# An antibody Fv against a Margulisiibacteriota toxin

The binder covers a surface made of an N-terminal loop and neighbouring helices, where hydrophobic side chains lie among glutamates. The target is a toxin, or possibly one domain of it, from unclassified Candidatus Margulisiibacteriota.

Target sequence: MKYTFSTHFLERLEERNISIEDVAALVYGEVDTIIVPSKTDEEIYLRLGFIRGKGLAVIVNRVTGVLVTVRRMRTNEERLF

Starting Fv: VH: EVKLLESGPGLVAPSESLSITCTISGFDVSKIDVSWIRQPPGKGLEWLGVIWKNGNTNFNSLFKSRLSITRDNSKSQVFLEMDSLQTDDTAMYYCAKVHQTGLLLYWGQGTSVTVSS VL: EIVMTQSPKFMSTSIGDRVNITCKATQNVGNNVTWYQQKPGQSPQALIFLAFLRLTGVPARFTGSGSGTDFTLTINNVKSEDLADYFCLQTYSTTKTFGSGTKLEIK

Predicted structure:
């Protein structure tokens, strides 16, 4: 699936000091990932993965392919590994 | 919403100096990097330089001797100054917000500068 | 100084065609190339960054490829709204350089 990068997503990368290369590795399957559906929006899922020792969560719209936002994993998400 | 707006003199005589202001709204200007780009009529884009959030600058080598870029974070403004203008400096001048990937993410609408007697 | 040699300078094409626009860098820039579209009377807008990553809102018929020194913007199934000037930009150096531009006209 080909993803697109919104201006909002790019701003979150900058704010949270997350490299675009790490995101690309996670979303294009270069590392082991866990996919978790959103509890509140059926079009949204989280891609969770560890990259260079950092746990990342990328919020994706599954229908449009838009990368919505990005953050570090929460403790309860890390337990899924 | 993020906006950048250029404001300049419109008309400048040869050998004089140009001063253009980029006014930025919709985000904290102290946390962004800003580039200047120009476009002569009917021609391509020329990258002029950047001012980083820490105040450091980098310039296109062709213009380095006559360019200055400064910022005033309290006014949410970035300034371009260019000395010794000639007619071939006639162009549309743009400011743009630079993303950490190097992408010029948001552009102003541009301000037209004509260098003529 | 990194020079970006862009070609063609001018291209006239038909709706539905496939168009390739190329940029060659004078040194290895990795994938640090961005493509911009400038429609008449407008400021440039980004299409593709880091050689192949597409911004949201850019139609899927626009694709970027290449790495190192050779880069291509491809427009599949050209539409009338694709009438514009196209520019590459290298972002590897702290001193950025645009390609000279490609004017795309639709027959």
């Amino acid at each position: 699936m080909k993803y697109t990068f919104s201006t909002h997503f790019l701003e979150r990368l900058e704010e949270r000091n997350i490299s675009i290369e790490d995101v690309a590795a996670l979303v294009y399957g270069e590392v082991d990932t866990i996919i978790v559906p959103s509890k509140t929006d059926e079009e949204i899922y989280l891609r969770l993965g560890f990259i260079r020792g950092k746990g990342l969560a990328v919020i994706v719209n599954r229908v449009t392919g838009v990368l919505v936002t990005v953050r570090r994993m929460r403790t309860n998400e890390e337990r899924l590994f | 919403e993020v906006k950048l707006l250029e404001s300049g003199p419109g008309l400048v005589a040869p050998s004089e100096s140009l001063s253009i202001t980029c006014t930025i709204s919709g985000f904290d200007v102290s946390k962004i990097d800003v580039s200047w780009i120009r476009q002569p009529p009917g021609k391509g884009l020329e990258w002029l330089g950047v001012i980083w959030k820490n105040g450091n600058t980098n310039f296109n080598s062709l213009f380095k001797s006559r360019l200055s870029i400064t910022r005033d974070n309290s006014k949410s403004q970035v300034f371009l100054e260019m000395d010794s203008l000639q007619t071939d400096d006639t162009a549309m001048y743009y400011c743009a917000k630079v993303h950490q990937t190097g992408l010029l993410l948001y552009w102003g609408q541009g301000t037209s500068v004509t260098v003529s007697s | 100084e990194i020079v970006m040699t862009q070609s063609p300078k001018f291209m006239s094409t038909s709706i539905g065609d496939r168009v390739n626009i190329t940029c060659k860098a004078t040194q290895n820039v990795g994938n640090n190339v961005t493509w911009y579209q400038q429609k008449p009377g407008q400021s440039p807008q980004a299409l593709i960054f880091l050689a192949f990553l597409r911004l949201t809102g850019v139609p899927a018929r626009f694709t970027g490829s290449g790495s190192g020194t050779d880069f291509t913007l491809t427009i599949n199934n050209v539409k009338s709204e694709d009438l514009a000037d196209y520019f590459c930009l290298q972002t590897y150096s702290t001193t950025k350089t645009f390609g000279s531009g490609t004017k795309l006209e639709i027959k």

All structures and binding outcomes here are computed, and none has been measured. Numbering is sequential along each chain. Binder residues are labelled heavy or light, and all others belong to the target. Each trial modifies the working design, the best so far, and is compared with it.

## The N-terminal loop and adjoining helix

Trial 1. What does light p.Arg54Ala do?

Prediction: It is expected to improve binding and enters the working design. Alanine gives up arginine's packing on target Thr4 but keeps the backbone hydrogen bond with Phe5. Removing a long, positive side chain near target Lys2 may relieve crowding or repulsion.

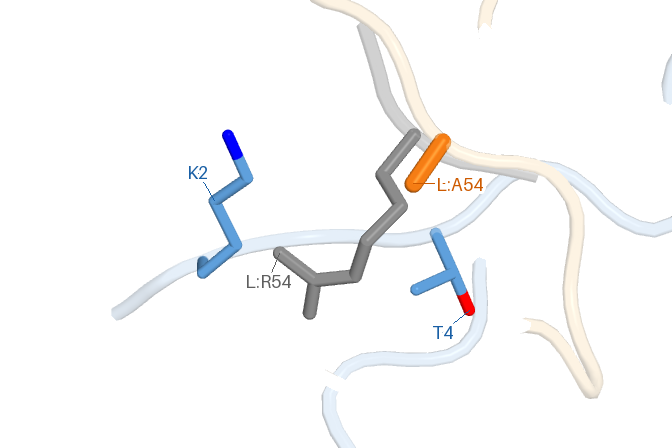
Light p.Arg54Ala near Lys2 and Thr4, with the old side chain gray, the new one orange and target residues blue. These views use one predicted model apiece and draw its polar contacts as dashes; the text goes by what most predictions agree on, which may be fewer bonds.

Trial 2. How does heavy p.His99Gln + light p.Thr56Asn fare?

Prediction: Modelled binding is about the same, and neither change is kept. Heavy Gln99 trades histidine's contacts with target Leu10 and Glu14 for a hydrogen bond to Glu11. Light Asn56 still bonds to Thr4 and Phe5, but loses the Ser6 backbone bond and Val66 packing.

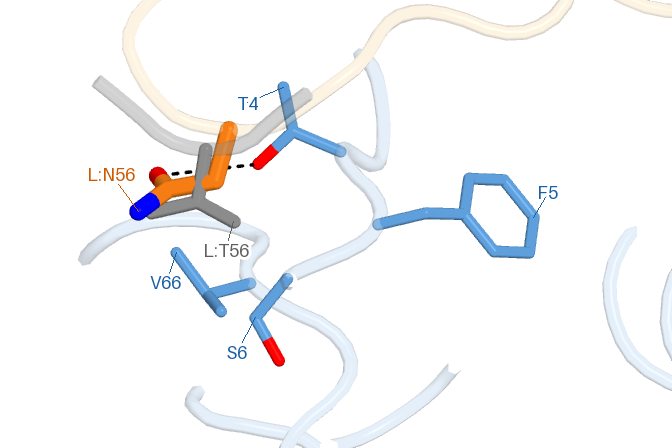
Light p.Thr56Asn beside target Thr4, Phe5, Ser6 and Val66.

Trial 3. What follows from heavy p.Leu105Val?

Prediction: The variant is predicted to bind worse, so leucine stays. Both side chains rest on target Thr7, and heavy Tyr106 even gains contacts there. The contacts do not explain the decline.

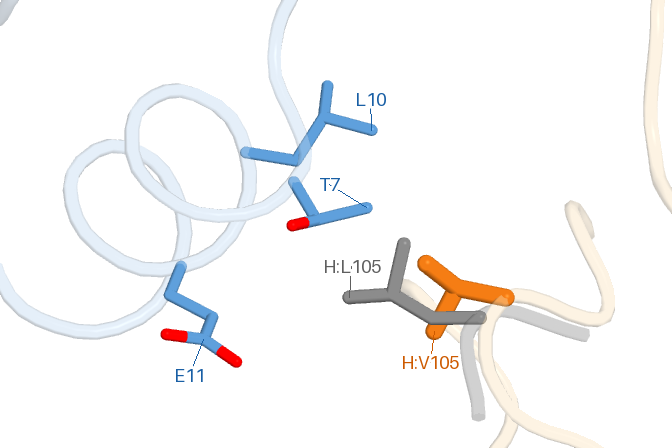
Heavy p.Leu105Val near target Thr7, Leu10 and Glu11.

Trial 4. What is the effect of heavy p.His99Phe?

Prediction: Binding is predicted to improve, and the change is kept. Phenylalanine forfeits a hydrogen bond to the target Leu10 backbone but packs against Leu13 as well as Leu10 and Glu14. Heavy Gln100 shifts its contacts from Glu14 to Ser19 and Ile20. A larger, nonpolar ring probably suits this leucine-lined surface.

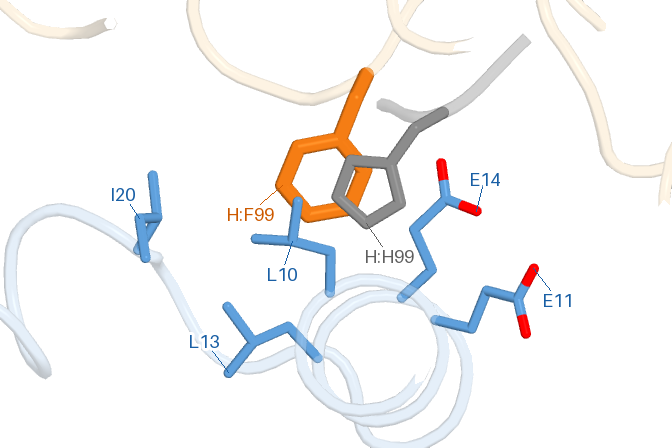
Heavy p.His99Phe among target Leu10, Leu13, Glu14 and Ile20.

## The hydrophobic patch and its polar borders

Trial 5. What happens with light p.Phe49Val + p.Leu50Met?

Prediction: The pair is predicted to impair binding and is dropped. Light Phe49 spans target Phe5 and Ile20, whereas valine reaches only Phe5. Light Met50 adds Ala24 to its contacts, while heavy Tyr106 loses its bond to Glu11. The missing ring may leave a gap, though neither change is tested alone.

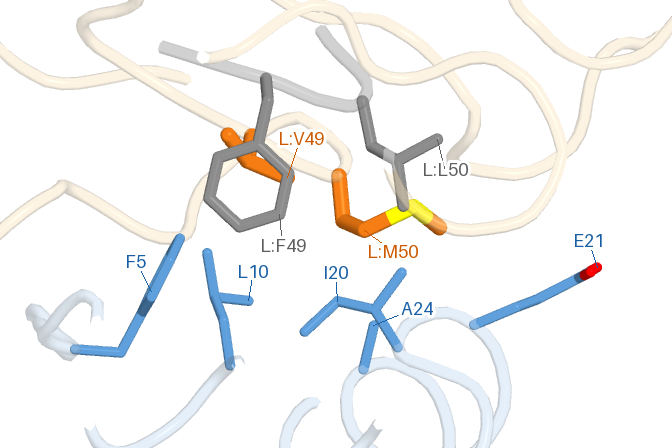
Light p.Phe49Val + p.Leu50Met facing target Phe5, Ile20, Glu21 and Ala24.

Trial 6. How does heavy p.Phe99Leu + p.Tyr106Phe compare?

Prediction: It is expected to bind worse and is set aside. Heavy Leu99 misses target Leu13, and heavy Phe106 lacks the hydroxyl that bonded to Glu11. The salt bridge from heavy Lys97 moves from Glu14 to Glu11, and heavy Asp33 lies near the like-charged Glu14. Any of these could contribute.

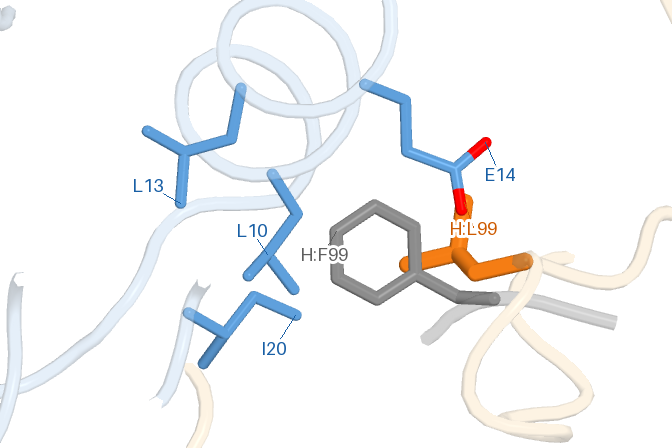
Heavy p.Phe99Leu near target Leu10, Leu13 and Glu14.

Trial 7. What comes of light p.Thr56Leu?

Prediction: Leucine is predicted to impair binding, so threonine remains. The backbone bond with target Phe5 survives, but hydrogen bonds to Thr4 and the Ser6 backbone give way to packing alone. This loop appears to prefer a polar partner.

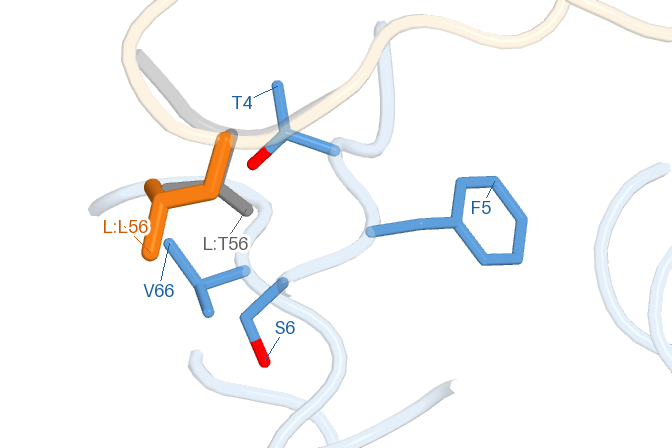
Light p.Thr56Leu against target Thr4, Phe5 and Ser6.

Trial 8. What about heavy p.Leu105Asn?

Prediction: Modelled binding worsens, and the working design stands. Leucine now packs on target Thr7 and Leu10, while asparagine only grazes Leu10. Light Leu50 also loses Ile20. As valine fared worse too, leucine's nonpolar reach may be useful here.

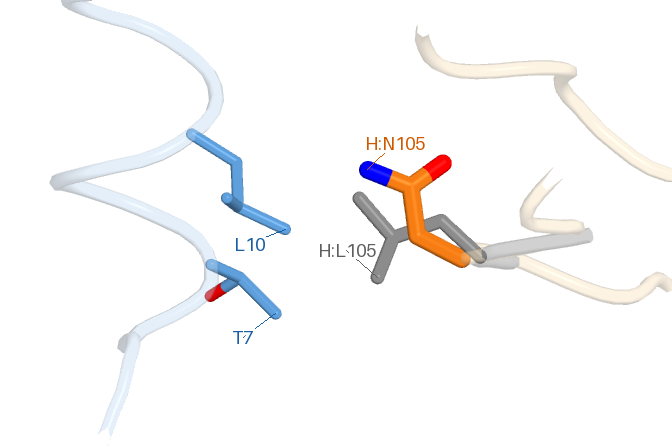
Heavy p.Leu105Asn beside target Thr7 and Leu10.

## CDR-L2 and CDR-H3 across the helices

Trial 9. What results from heavy p.Leu105Val + light p.Phe52Trp?

Prediction: This variant is predicted to bind better and becomes the working design. Light Phe52 had no stable target contact, but the larger tryptophan reaches Tyr28, which light Leu53 releases. Heavy Val105 merely brushes Thr7 and Leu10, and heavy Phe99 exchanges Leu13 for Glu11. Valine alone was unfavorable in an earlier design, so the aromatic contact is the likelier cause, although tryptophan is never tested alone.

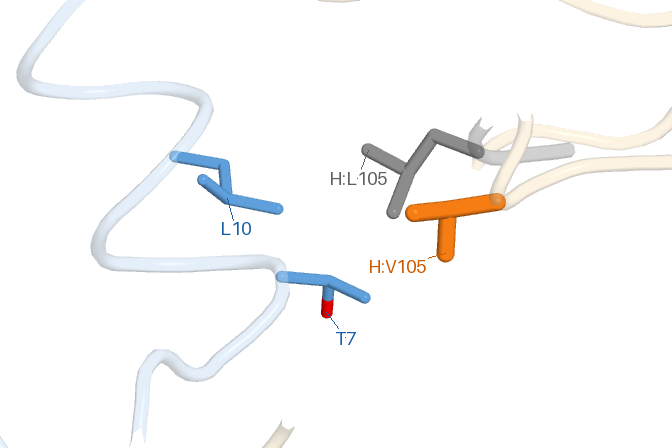
Heavy p.Leu105Val next to target Thr7 and Leu10.

Trial 10. What does heavy p.Phe99Ile + light p.Leu53Glu do?

Prediction: The pair is predicted to impair binding severely and is discarded. Heavy Ile99 holds only target Leu10, losing Glu11 and Glu14. Light Glu53 gives up Ala24 and hydrogen-bonds to Tyr28, while light Trp52 loses that tyrosine. Reduced packing and a charge beside Phe5 are both plausible costs.

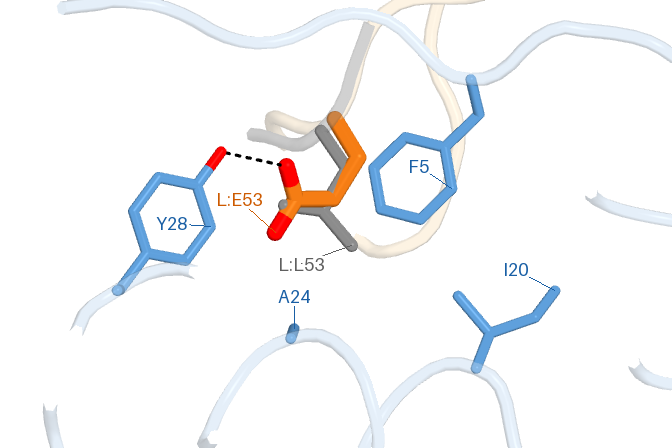
Light p.Leu53Glu among target Phe5, Ile20, Ala24 and Tyr28.

Trial 11. How does light p.Ala54Ser fare?

Prediction: Expected binding hardly moves, and alanine stays. Serine retains the backbone bond with target Phe5 and adds a hydrogen bond to Lys2, which may be worth little in competition with water. Either small residue seems to suit.

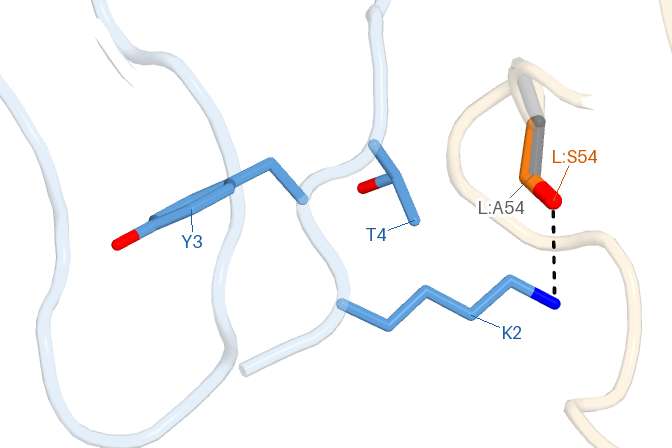
Light p.Ala54Ser near target Lys2, Tyr3 and Thr4.

Trial 12. What is the outcome of heavy p.Thr101Tyr?

Prediction: It makes little difference to modelled binding and is not adopted. Threonine only skims target Ile20 and Glu21, whereas tyrosine packs on both and bonds to Glu21. Light Leu50 loses Glu21, perhaps offsetting the gain.

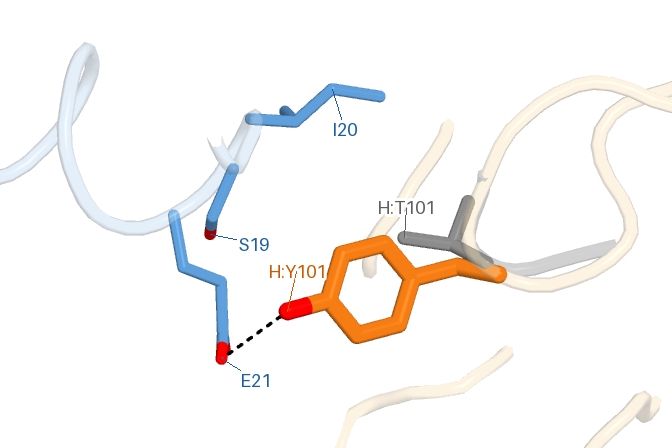
Heavy p.Thr101Tyr by target Ser19, Ile20 and Glu21.

Trial 13. What follows from light p.Leu53His + p.Leu55Ile?

Prediction: Binding is expected to worsen, so both leucines remain. Light His53 keeps target Phe5 and Ala24 and adds Tyr28, while light Ile55 makes the same faint contacts as leucine. Light Leu50 loses Ile20. A polar ring may fit this hydrophobic site poorly, but the two effects cannot be separated.

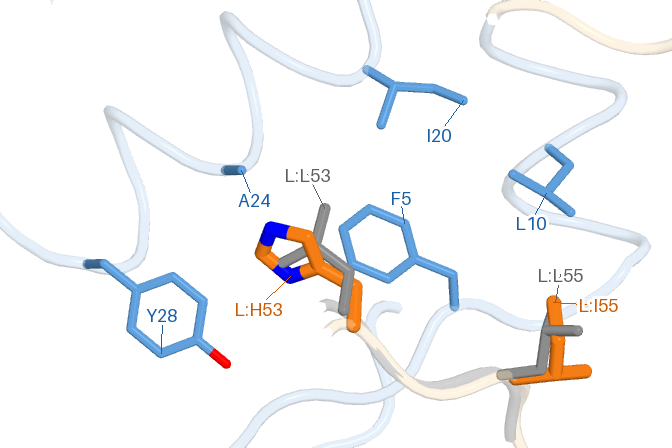
Light p.Leu53His + p.Leu55Ile near target Phe5, Leu10, Ala24 and Tyr28.

## The interface margins and neighbouring packing sites

Trial 14. How does heavy p.Leu104Met + light p.Thr91Ser compare?

Prediction: Computed binding is essentially unchanged, and neither is carried forward. Neither position touches the target consistently before or after, which may explain the tolerance, though heavy Val105 gains packing on Thr7.

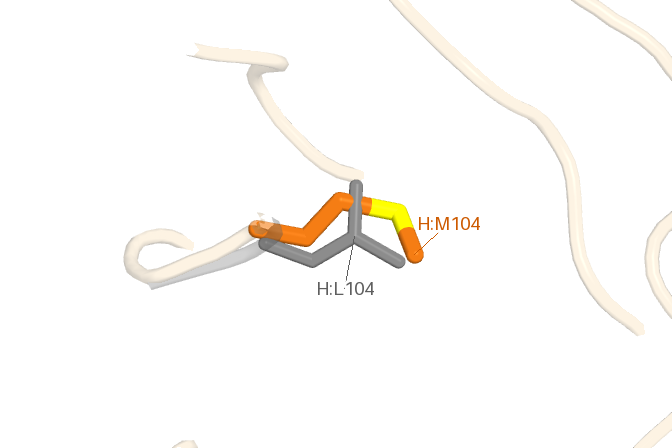
Heavy p.Leu104Met, with no target residue close enough to draw.

Trial 15. What happens with heavy p.Thr101Tyr + light p.Asn31Lys?

Prediction: The variant is expected to bind about as well and is not kept. Heavy Tyr101 packs on target Ile20 and Glu21 and bonds to Ser19 and Glu21, again at the expense of light Leu50's Glu21 contact. Light Thr56 loses Val66. Light position 31 has no lasting contact as either residue.

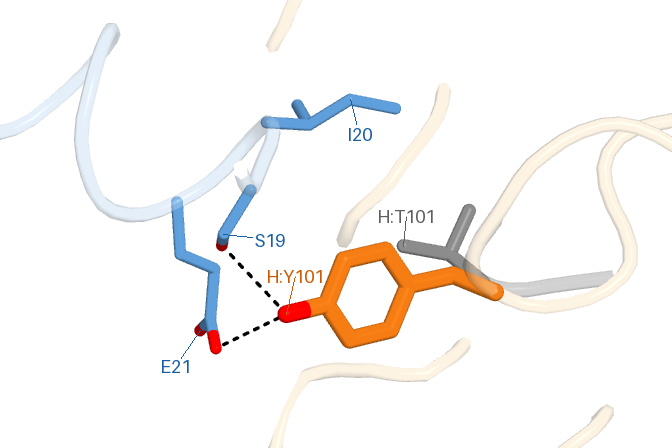
Heavy p.Thr101Tyr alongside target Ser19, Ile20 and Glu21.

Trial 16. What comes of heavy p.Leu103Tyr + light p.Leu53Val?

Prediction: The pair is predicted to bind far worse and is dropped. Heavy position 103 leaves target Leu10 to pack on Ile20 and bond to Glu21. The shorter light Val53 keeps Phe5 but misses Ala24. Both lose a hydrophobic contact, and either could account for the decline.

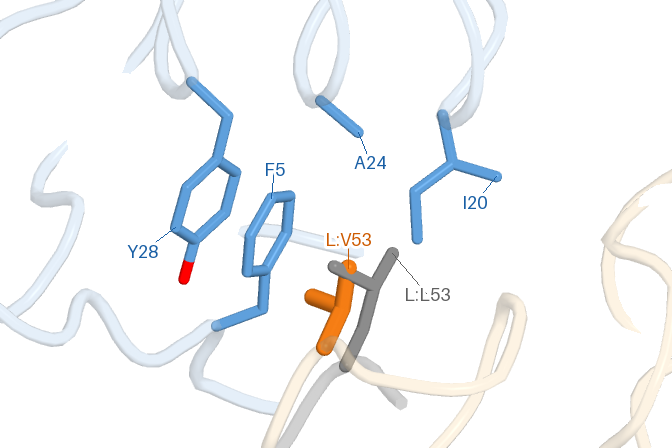
Light p.Leu53Val facing target Phe5, Ile20, Ala24 and Tyr28.

## The whole interface

The best design comes from trial 9 and carries heavy p.His99Phe + p.Leu105Val and light p.Phe52Trp + p.Arg54Ala. It is predicted to bind far better than the starting Fv, with a confidently modelled interface.

Final Fv: VH: EVKLLESGPGLVAPSESLSITCTISGFDVSKIDVSWIRQPPGKGLEWLGVIWKNGNTNFNSLFKSRLSITRDNSKSQVFLEMDSLQTDDTAMYYCAKVFQTGLLVYWGQGTSVTVSS VL: EIVMTQSPKFMSTSIGDRVNITCKATQNVGNNVTWYQQKPGQSPQALIFLAWLALTGVPARFTGSGSGTDFTLTINNVKSEDLADYFCLQTYSTTKTFGSGTKLEIK

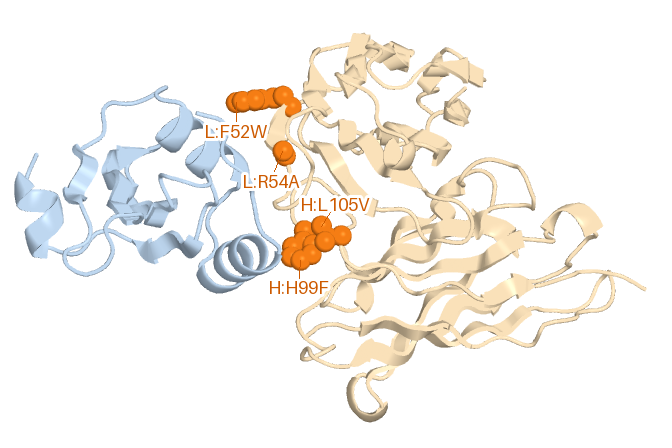
The final complex, with the target pale blue, the binder pale orange and side chains that differ from the start as orange spheres.

The predictions favor nonpolar cover for the target's hydrophobic patch: heavy Phe99 and Leu103 on Leu10, light Phe49 and Leu50 on Ile20, and light Leu53 across Phe5 and Ala24. A large aromatic at light 52, reaching Tyr28, probably helps. Along the N-terminal loop, they favor a small residue at light 54 and a hydrogen-bonding one at light 56.

The preferred model also retains polar partners around the patch: heavy Lys97 for target Glu14, heavy Tyr106 for Thr7 and Glu11, and heavy Gln100 for the Ile18 and Ile20 backbones. Extra bonds from heavy Tyr101 or light Ser54 bring no predicted benefit.

The predictions disfavor arginine at light 54, leucine at light 56 and asparagine at heavy 105, where leucine also beats valine when compared alone. They also suggest keeping the rings at heavy 99 and light 49 and avoiding shorter, polar or charged residues at light 53, though that evidence comes from paired changes.